Minibinder design against a DUF1937 family protein

The starting design is a 78-residue minibinder that sets its first and third helices against a DUF1937 family protein from Paracoccaceae. All structures and binding outcomes here come from computation, and none has been measured.

Target sequence: PERVAKHAAGLVYVSAPYLEKVQIRGAWRFERSVGCSTEASRERLRLAACGVTTVCPAVDMAEMAHARAALHREDEAPDPLDAAYWRAWSNPLLSAARLIAVPAIPGWDSCALVWRDLRFALTYNLPVHVYGGLE

Starting binder sequence: NSKGFKDFELDFLADFNKKLKKKASEKSSSEYLGEAKKIAKKIMKVLEKLRKTSDESEKIKLVNKLFDLFHEINSLFQ

Here is the predicted structure of the unmutated complex.
Amino acid sequence: PERVAKHAAGLVYVSAPYLEKVQIRGAWRFERSVGCSTEASRERLRLAACGVTTVCPAVDMAEMAHARAALHREDEAPDPLDAAYWRAWSNPLLSAARLIAVPAIPGWDSCALVWRDLRFALTYNLPVHVYGGLE
Amino acid sequence: NSKGFKDFELDFLADFNKKLKKKASEKSSSEYLGEAKKIAKKIMKVLEKLRKTSDESEKIKLVNKLFDLFHEINSLFQ
């Protein structure tokens, strides 16, 4: 987190795992979604404590999926597991970012959306910082 | 996730090769090409280690090094 604060010149995009962690055999699981959101929020809090302003699509996706489930509007809203939808939805956040931070939350290196965010950093020459534990 | 990483690696290599081809066609400066080849060797070593490692701490270091090297070679192509 301190290294991110040192190099951050603006908005930091936090890339955290979600889709692969919140399902069992293709079925979305509320309790796993809460867990993912909590893990990502903990890392966002660590960055905020260092003065870093973040966006984190995994948190937003989880909150919208929770709202969808609470309202029983499954047929009127995107499937929480729709990777293509969430890629498109998050693109403006990536475009606004000055740095991509990847906290080493378990599963980060197995998550397709995390690697998609890293591919974006390649294309647009964005700084990337992957971190584990305290920095 | 070997698929996410495989897609990332393919895009990285494609972008890298494109940039080297462009630099080679613009100038015959041996200084620029020599520096680019040194960085390219380091990048290929990092990618090889990243494909093989199962250690979380090593993966973190290697991805960070890869992007450091990528930004270094991008500065040569300015």
């Amino acid at each position: 987190p301190e290294r991110v604060a040192k190099h951050a010149a603006g908005l930091v995009y936090v890339s955290a795992p979600y889709l692969e962690k919140v399902q069992i055999r293709g079925a979305w699981r509320f309790e796993r979604s809460v867990g993912c959101s909590t893990e990502a929020s903990r890392e966002r809090l660590r960055l905020a404590a260092c003065g870093v302003t973040t966006v984190c699509p995994a948190v937003d996706m989880a909150e919208m999926a929770h709202a969808r489930a609470a309202l029983h509007r499954e047929d009127e809203a995107p499937d929480p597991l729709d990777a293509a939808y969430w890629r498109a939805w998050s693109n403006p956040l990536l475009s606004a970012a000055r740095l991509i931070a990847v906290p080493a939350i378990p599963g980060w290196d197995s998550c397709a959306l995390v690697w998609r965010d890293l591919r974006f950093a390649l294309t647009y020459n964005l700084p990337v910082h992957v971190y584990g534990g305290l920095e | 996730n070997s698929k996410g990483f495989k897609d990332f690696e393919l895009d990285f290599l494609a972008d890298f090769n494109k940039k080297l081809k462009k630099k080679a066609s613009e100038k015959s400066s041996s200084e620029y090409l020599g520096e680019a080849k040194k960085i390219a060797k380091k990048i290929m070593k990092v990618l090889e280690k990243l494909r093989k490692t199962s250690d979380e701490s090593e993966k973190i270091k290697l991805v960070n090094k890869l992007f450091d090297l990528f930004h270094e070679i991008n500065s040569l192509f300015q």

The binder's Phe5, Phe8 and Phe12 lie along a target helix bearing Trp115, Leu118, Arg119 and Leu122. From binder helix 3, Phe67 and Phe70 reach the same leucines, Ile60, Val63 and Asn64 meet the target strand at Val130, and His71 and Asn74 hydrogen-bond to the target's Asn125. Below, residues numbered above 100 belong to the target, and all mutations are in the binder. Each mutant is built on and compared with the working design, the best so far.

1. Val63 to Ile with Asn64 to Ser is predicted to weaken binding greatly. Both original residues rest against Val130, and Asn64 hydrogen-bonds to its backbone. The mutant has no reliable pose, so the cause cannot be traced through its contacts.

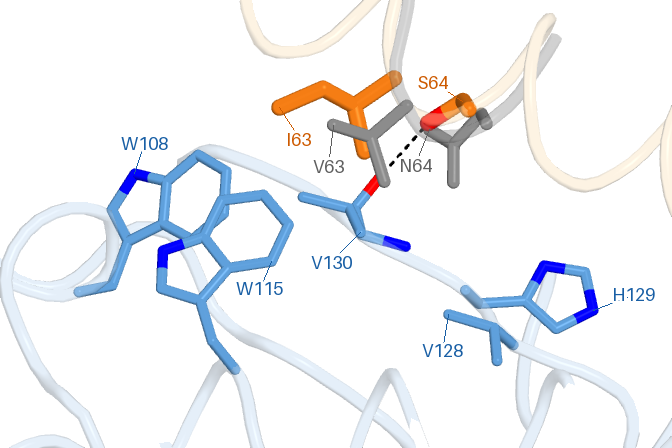
Val63 to Ile and Asn64 to Ser near Trp108 and Val130, with old side chains gray, new ones orange and target residues blue. These views use one predicted model apiece and draw its polar contacts as dashes; the text follows the consensus of the predictions, so the two can differ.

2. Asn1 to Ser with Phe12 to Trp scores above the starting design and becomes the working design. Position 1 lets go of Ser110, while Ser2 takes up that contact and bonds to the Asp109 backbone. Trp12 keeps the contact with Leu122 using a larger ring. Either mutation could be responsible.

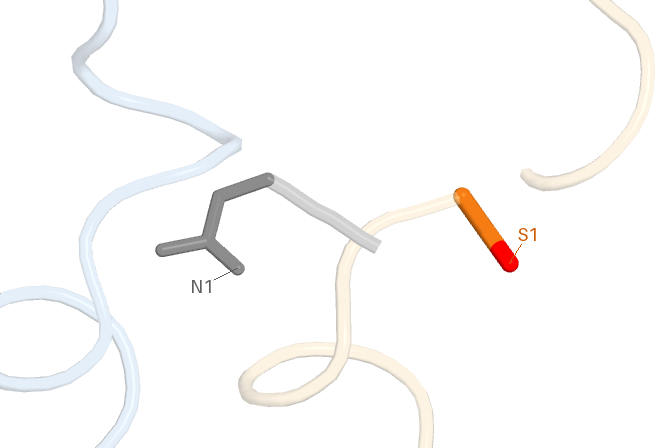
Asn1 to Ser, with the old binder overlaid on the new pose and no target residue close enough to draw.

3. With Trp12 to Ile and Asn64 to Ile, the mutant is expected to be a much weaker binder. Ile12 still meets Leu122, but Ile64 only grazes Val130, and its side chain cannot hydrogen-bond. Val63 also loses Val130 and Ile60 loses Tyr131, suggesting that helix 3 loosens from the strand.

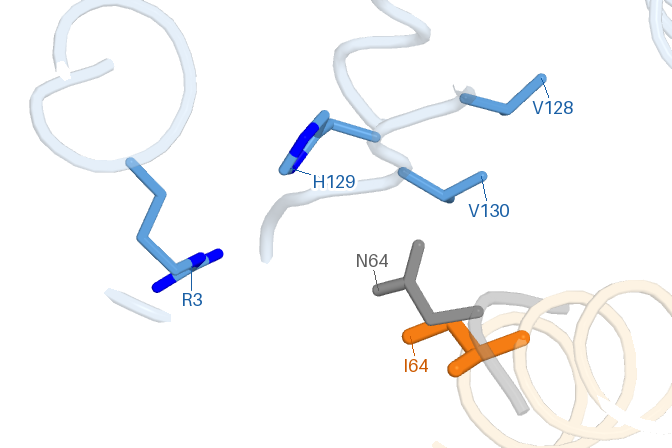
Asn64 to Ile beside the target's Arg3, Val128, His129 and Val130.

4. Asp11 to Asn with Phe70 to Tyr scores below the working design. Neutral Asn11 still touches Arg119 but gives up the salt bridge. Tyr70 stays on Leu122 and adds a hydrogen bond to its backbone, so an extra bond does not guarantee a gain.

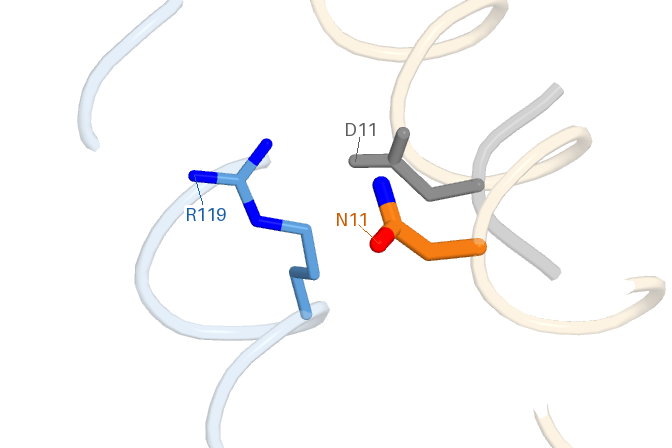
Asp11 to Asn beside Arg119.

5. Changing Glu56 to Arg and Phe70 to Gly is predicted to weaken binding. Position 56 trades its contacts with Trp108 for a hydrogen bond to the Ala104 backbone. Glycine has no side chain to cover Leu122, and that lost nonpolar packing is a plausible cost.

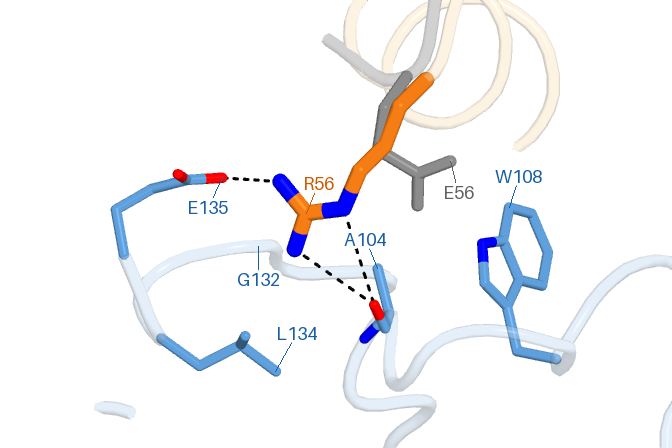
Glu56 to Arg near Ala104 and Trp108.

6. The mutant with Phe5 to Leu and Phe70 to Arg is expected to be a weaker binder. Leu5 keeps Trp115, but Arg70 leaves Leu122 to touch Asn125 and bond to the backbones of Ala121 and Leu126. Phe67 loses Leu122 too, and Ser2 detaches. Polar bonds seem a poor exchange for covering this leucine.

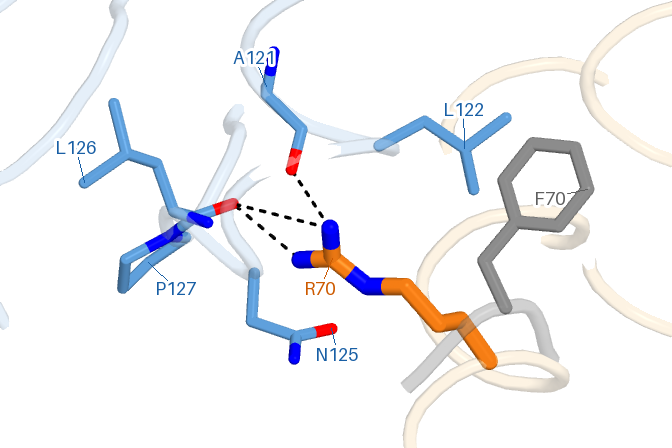
Phe70 to Arg near Ala121, Leu122, Asn125 and Leu126.

7. Asn64 to Ser with Asn74 to Gln scores below the working design. Serine appears too short to reproduce the bond to Val130 and hardly reaches that residue. Gln74 bonds to the Leu122 backbone in place of Asn125, while Phe67 loses Ala121.

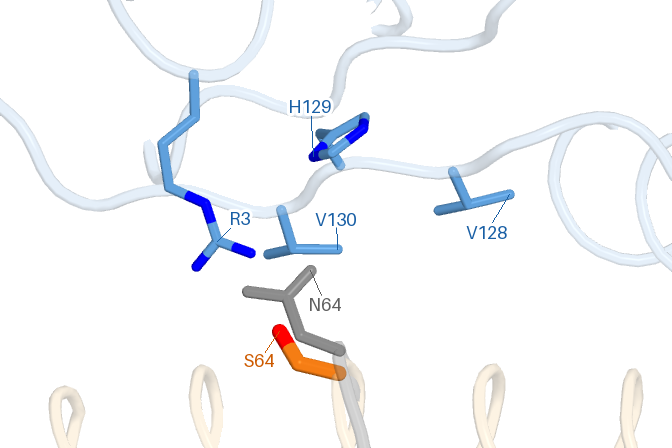
Asn64 to Ser beside Val128, His129 and Val130.

8. Weaker binding is predicted for Phe67 to Gly with His71 to Phe. Glycine removes a ring that spans Leu118, Ala121, Leu122 and Val128. Phe71 lacks the ring nitrogens that let histidine bond to Asn125 and the Leu126 backbone. Phe8 also loses Leu118 and Trp12 loses Leu122, though Val63 picks up Leu118.

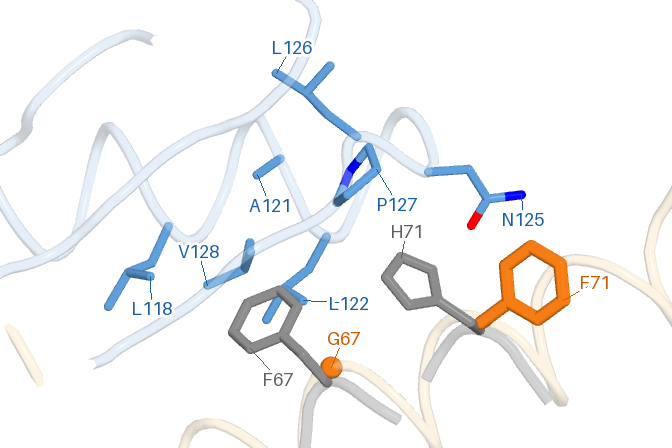
Phe67 to Gly and His71 to Phe near Leu118, Leu122, Asn125 and Val128.

9. Ser2 to Pro with Trp12 to Gln scores about level with the working design, which is kept. Pro2 leaves Asp109 and Ser110, and Gln12 leaves Leu122. The pose shifts: Phe8 loses most of its packing, while Glu9 and Leu13 reach Trp115 and Leu13 covers Leu122. These replacements may offset the losses.

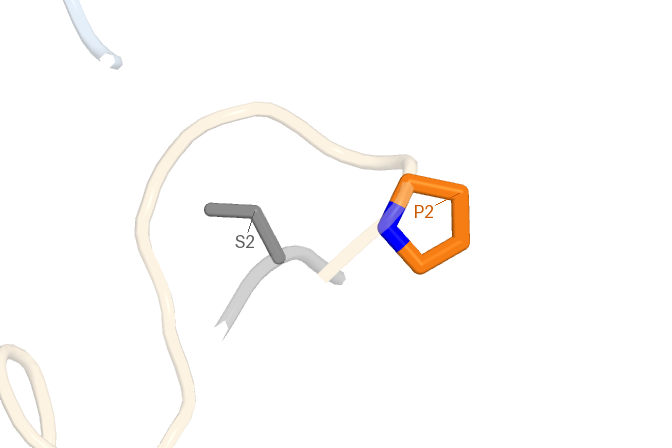
Ser2 to Pro, with the old binder overlaid on the new pose and no target residue in range.

10. Phe70 to Tyr with Asn74 to Gln is predicted to weaken binding. Tyr70 again touches Leu122 and bonds to its backbone, while Gln74 touches Asn125 without the earlier hydrogen bond. Each mutation has now featured in two lower-scoring pairs, though neither has been tested alone.

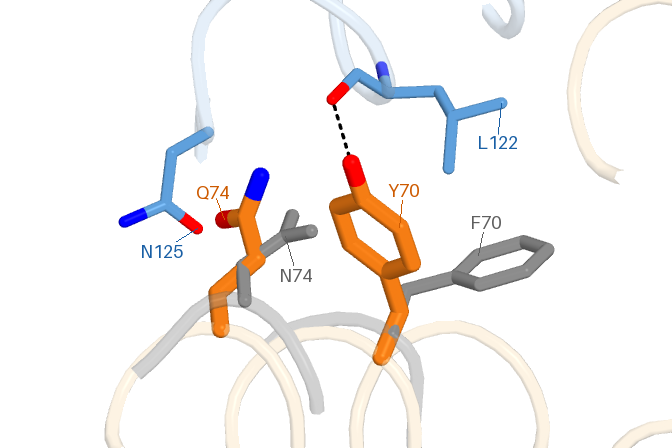
Phe70 to Tyr and Asn74 to Gln beside Leu122 and Asn125.

11. Phe67 to Lys with Asn74 to Leu scores far below the working design. No dependable pose emerges. Placing a charge where Phe67 sits among nonpolar side chains is a likely cause, although Leu74 also removes the amide that bonds to Asn125.

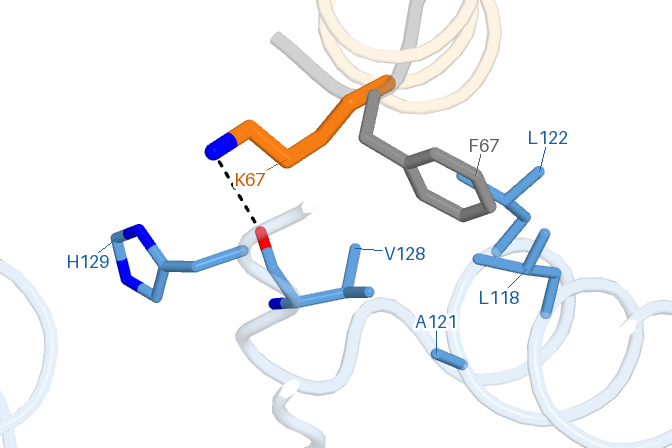
Phe67 to Lys near Leu118, Ala121, Leu122 and Val128.

12. Asp7 to Glu with Phe8 to Gln is expected to give a stronger binder, and both mutations are carried forward. Position 7 has no steady contact before or after, and position 8 gives up Trp115, Leu118, Arg119 and Leu122. The pose shifts, bringing Phe5 against Trp108 and Asp109, with a backbone-to-backbone hydrogen bond to the latter. Ser2 detaches and Asp11 stops packing against Arg119. Removing the Phe8 ring may let the binder settle into a better fit.

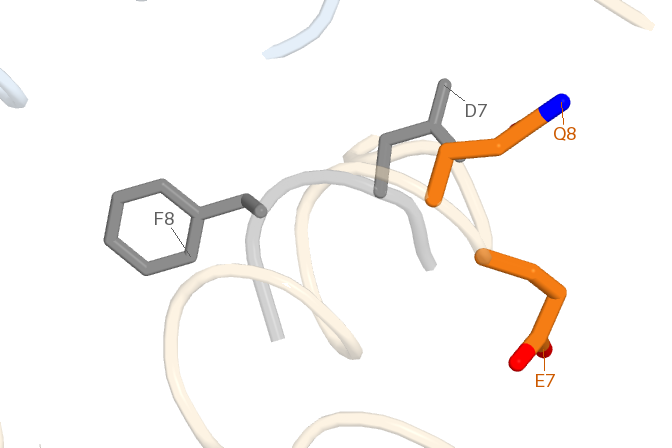
Asp7 to Glu and Phe8 to Gln, with the old binder overlaid on the new pose and no target residue near enough to show.

13. Phe5 to Leu with Glu56 to Arg leaves predicted binding about the same, so the working design stands. Leu5 keeps Asp109 and Trp115 but loses Trp108, Leu118 and the backbone bond. Arg56 swaps Trp108 for the Ala104 backbone and removes a negative charge near Asp109, while Glu9 pairs with Arg119. Gains and losses may cancel.

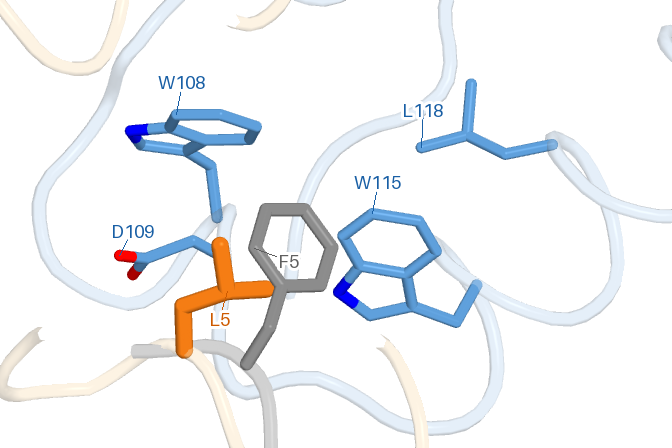
Phe5 to Leu among Trp108, Asp109, Trp115 and Leu118.

14. Glu9 to Asn with Leu13 to Ala scores below the working design. Asn9 adds a hydrogen bond to Trp115, but both Ala13 and Trp12 lose contact with that ring, and Phe5 loses its backbone bond. Reduced nonpolar cover on Trp115 may outweigh the new bond.

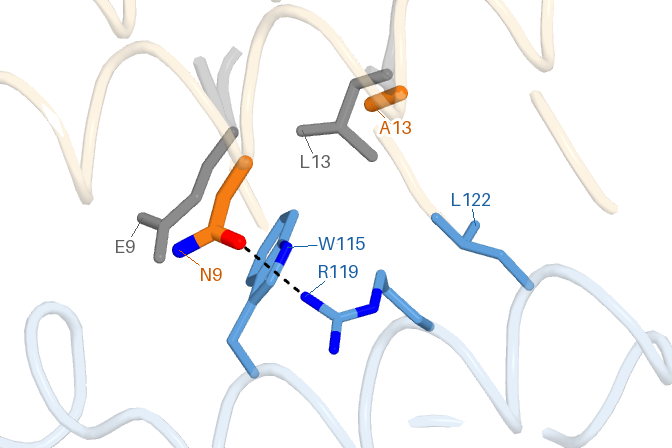
Glu9 to Asn and Leu13 to Ala near Trp115, Arg119 and Leu122.

15. Glu56 to Arg with Asn74 to Leu is predicted to strengthen binding, and this mutant becomes the working design. Arg56 gives up Trp108, bonds to the backbones of Ala104 and Gly133, and removes the like charge near Asp109. Leu74 replaces a bond to the Leu122 backbone with packing against Leu122, while still touching Asn125. Both fared worse with other partners, so the credit cannot be divided.

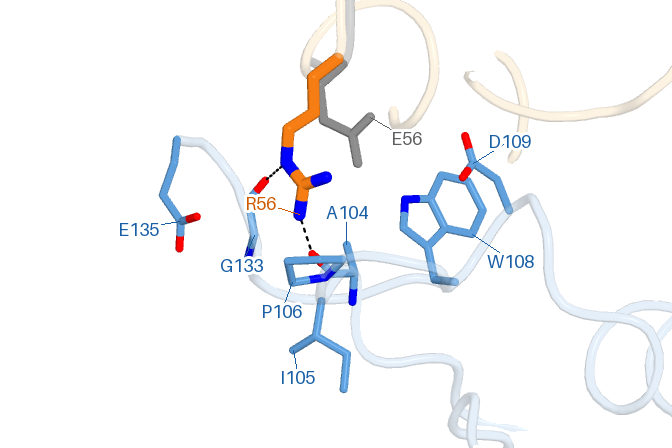
Glu56 to Arg near Ala104, Trp108, Asp109 and Gly133.

16. With Phe5 to Leu and Phe16 to Tyr, the mutant is expected to be a weaker binder. The smaller Leu5 again loses Trp108, Leu118 and the Asp109 backbone bond, and Trp12 slips off Trp115. Tyr16 stays on Leu122 and adds a bond to its backbone, and Glu9 pairs with Arg119, but these apparently do not compensate.

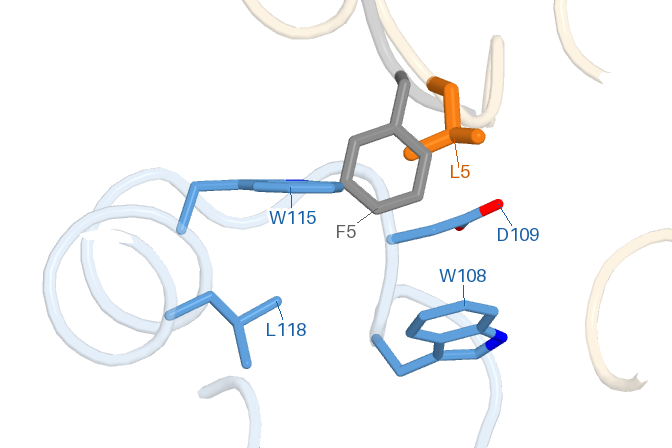
Phe5 to Leu beside Trp108, Asp109, Trp115 and Leu118.

17. A large drop in binding is predicted for Lys6 to Met with Leu13 to Gln. Met6 reaches Trp115, which Lys6 does not, while polar Gln13 moves from Trp115 to Leu122. Phe5 loses Trp108 and Leu118, and Ser75 loses its bond to Asn125, suggesting a disturbance across the site.

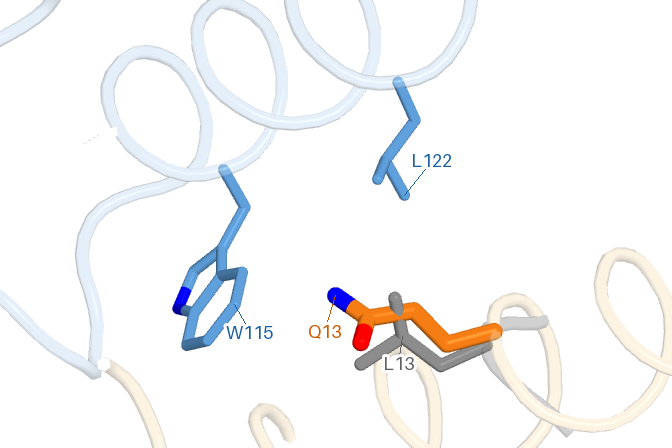
Leu13 to Gln near Trp115 and Leu122.

18. Lys6 to Met with His71 to Asn scores below the working design. The shorter Asn71 loses the bond to Asn125 and only brushes Pro127. Met6 again touches Trp115, and Phe5 again leaves Trp108 and Leu118, this time for Ser110, Cys111 and Ala112. Methionine may be displacing it.

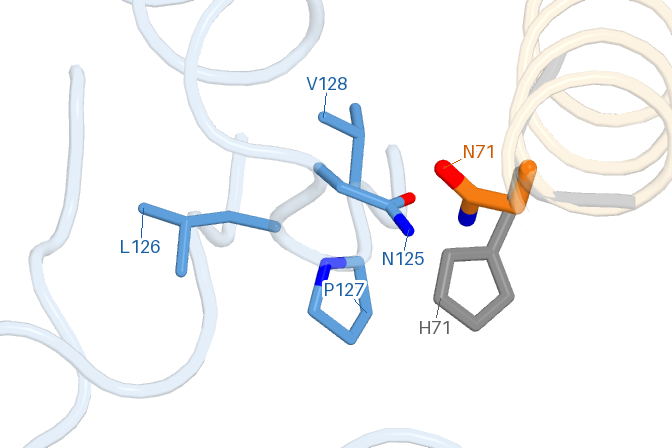
His71 to Asn beside Asn125, Leu126, Pro127 and Val128.

The best design is mutant 15, predicted to bind far more strongly than the start, with a confidently modelled interface. It carries Asn1 to Ser, Asp7 to Glu, Phe8 to Gln, Phe12 to Trp, Glu56 to Arg and Asn74 to Leu.

Final binder sequence: SSKGFKEQELDWLADFNKKLKKKASEKSSSEYLGEAKKIAKKIMKVLEKLRKTSDRSEKIKLVNKLFDLFHEILSLFQ

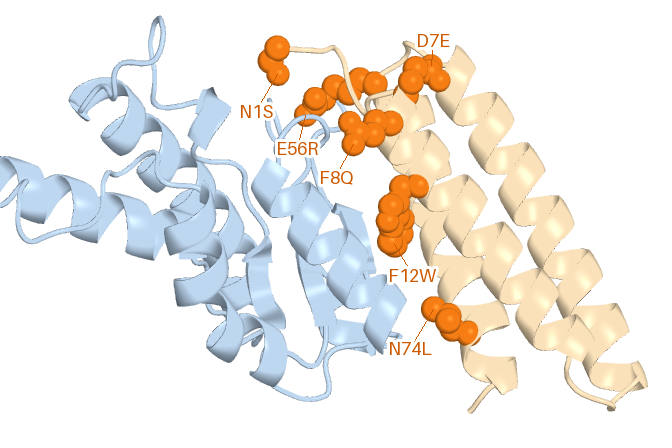
The final complex, with the target pale blue, the binder pale orange and side chains that differ from the start as orange spheres.

Because the mutations come in pairs, preferences at single positions are inferences. The predictions favor broad nonpolar cover of the target helix: Phe5 among Trp108, Trp115 and Leu118, Trp12 and Leu13 on Trp115, and Phe16, Phe67, Phe70 and Leu74 around Leu122. Bulk is not wanted everywhere, since the favored pose has Gln8 out of contact.

The favored polar contacts are Asn64 to the Val130 backbone, His71 to Asn125, Arg56 to the Ala104 and Gly133 backbones, and Lys59 to Asp109. The predictions argue against shrinking or charging Phe67 and Phe70, replacing Asn64 or His71, making Leu13 small or polar, and putting methionine at position 6. Tyrosine at 16 or 70 gains a hydrogen bond but appears only in mutants predicted to bind more weakly.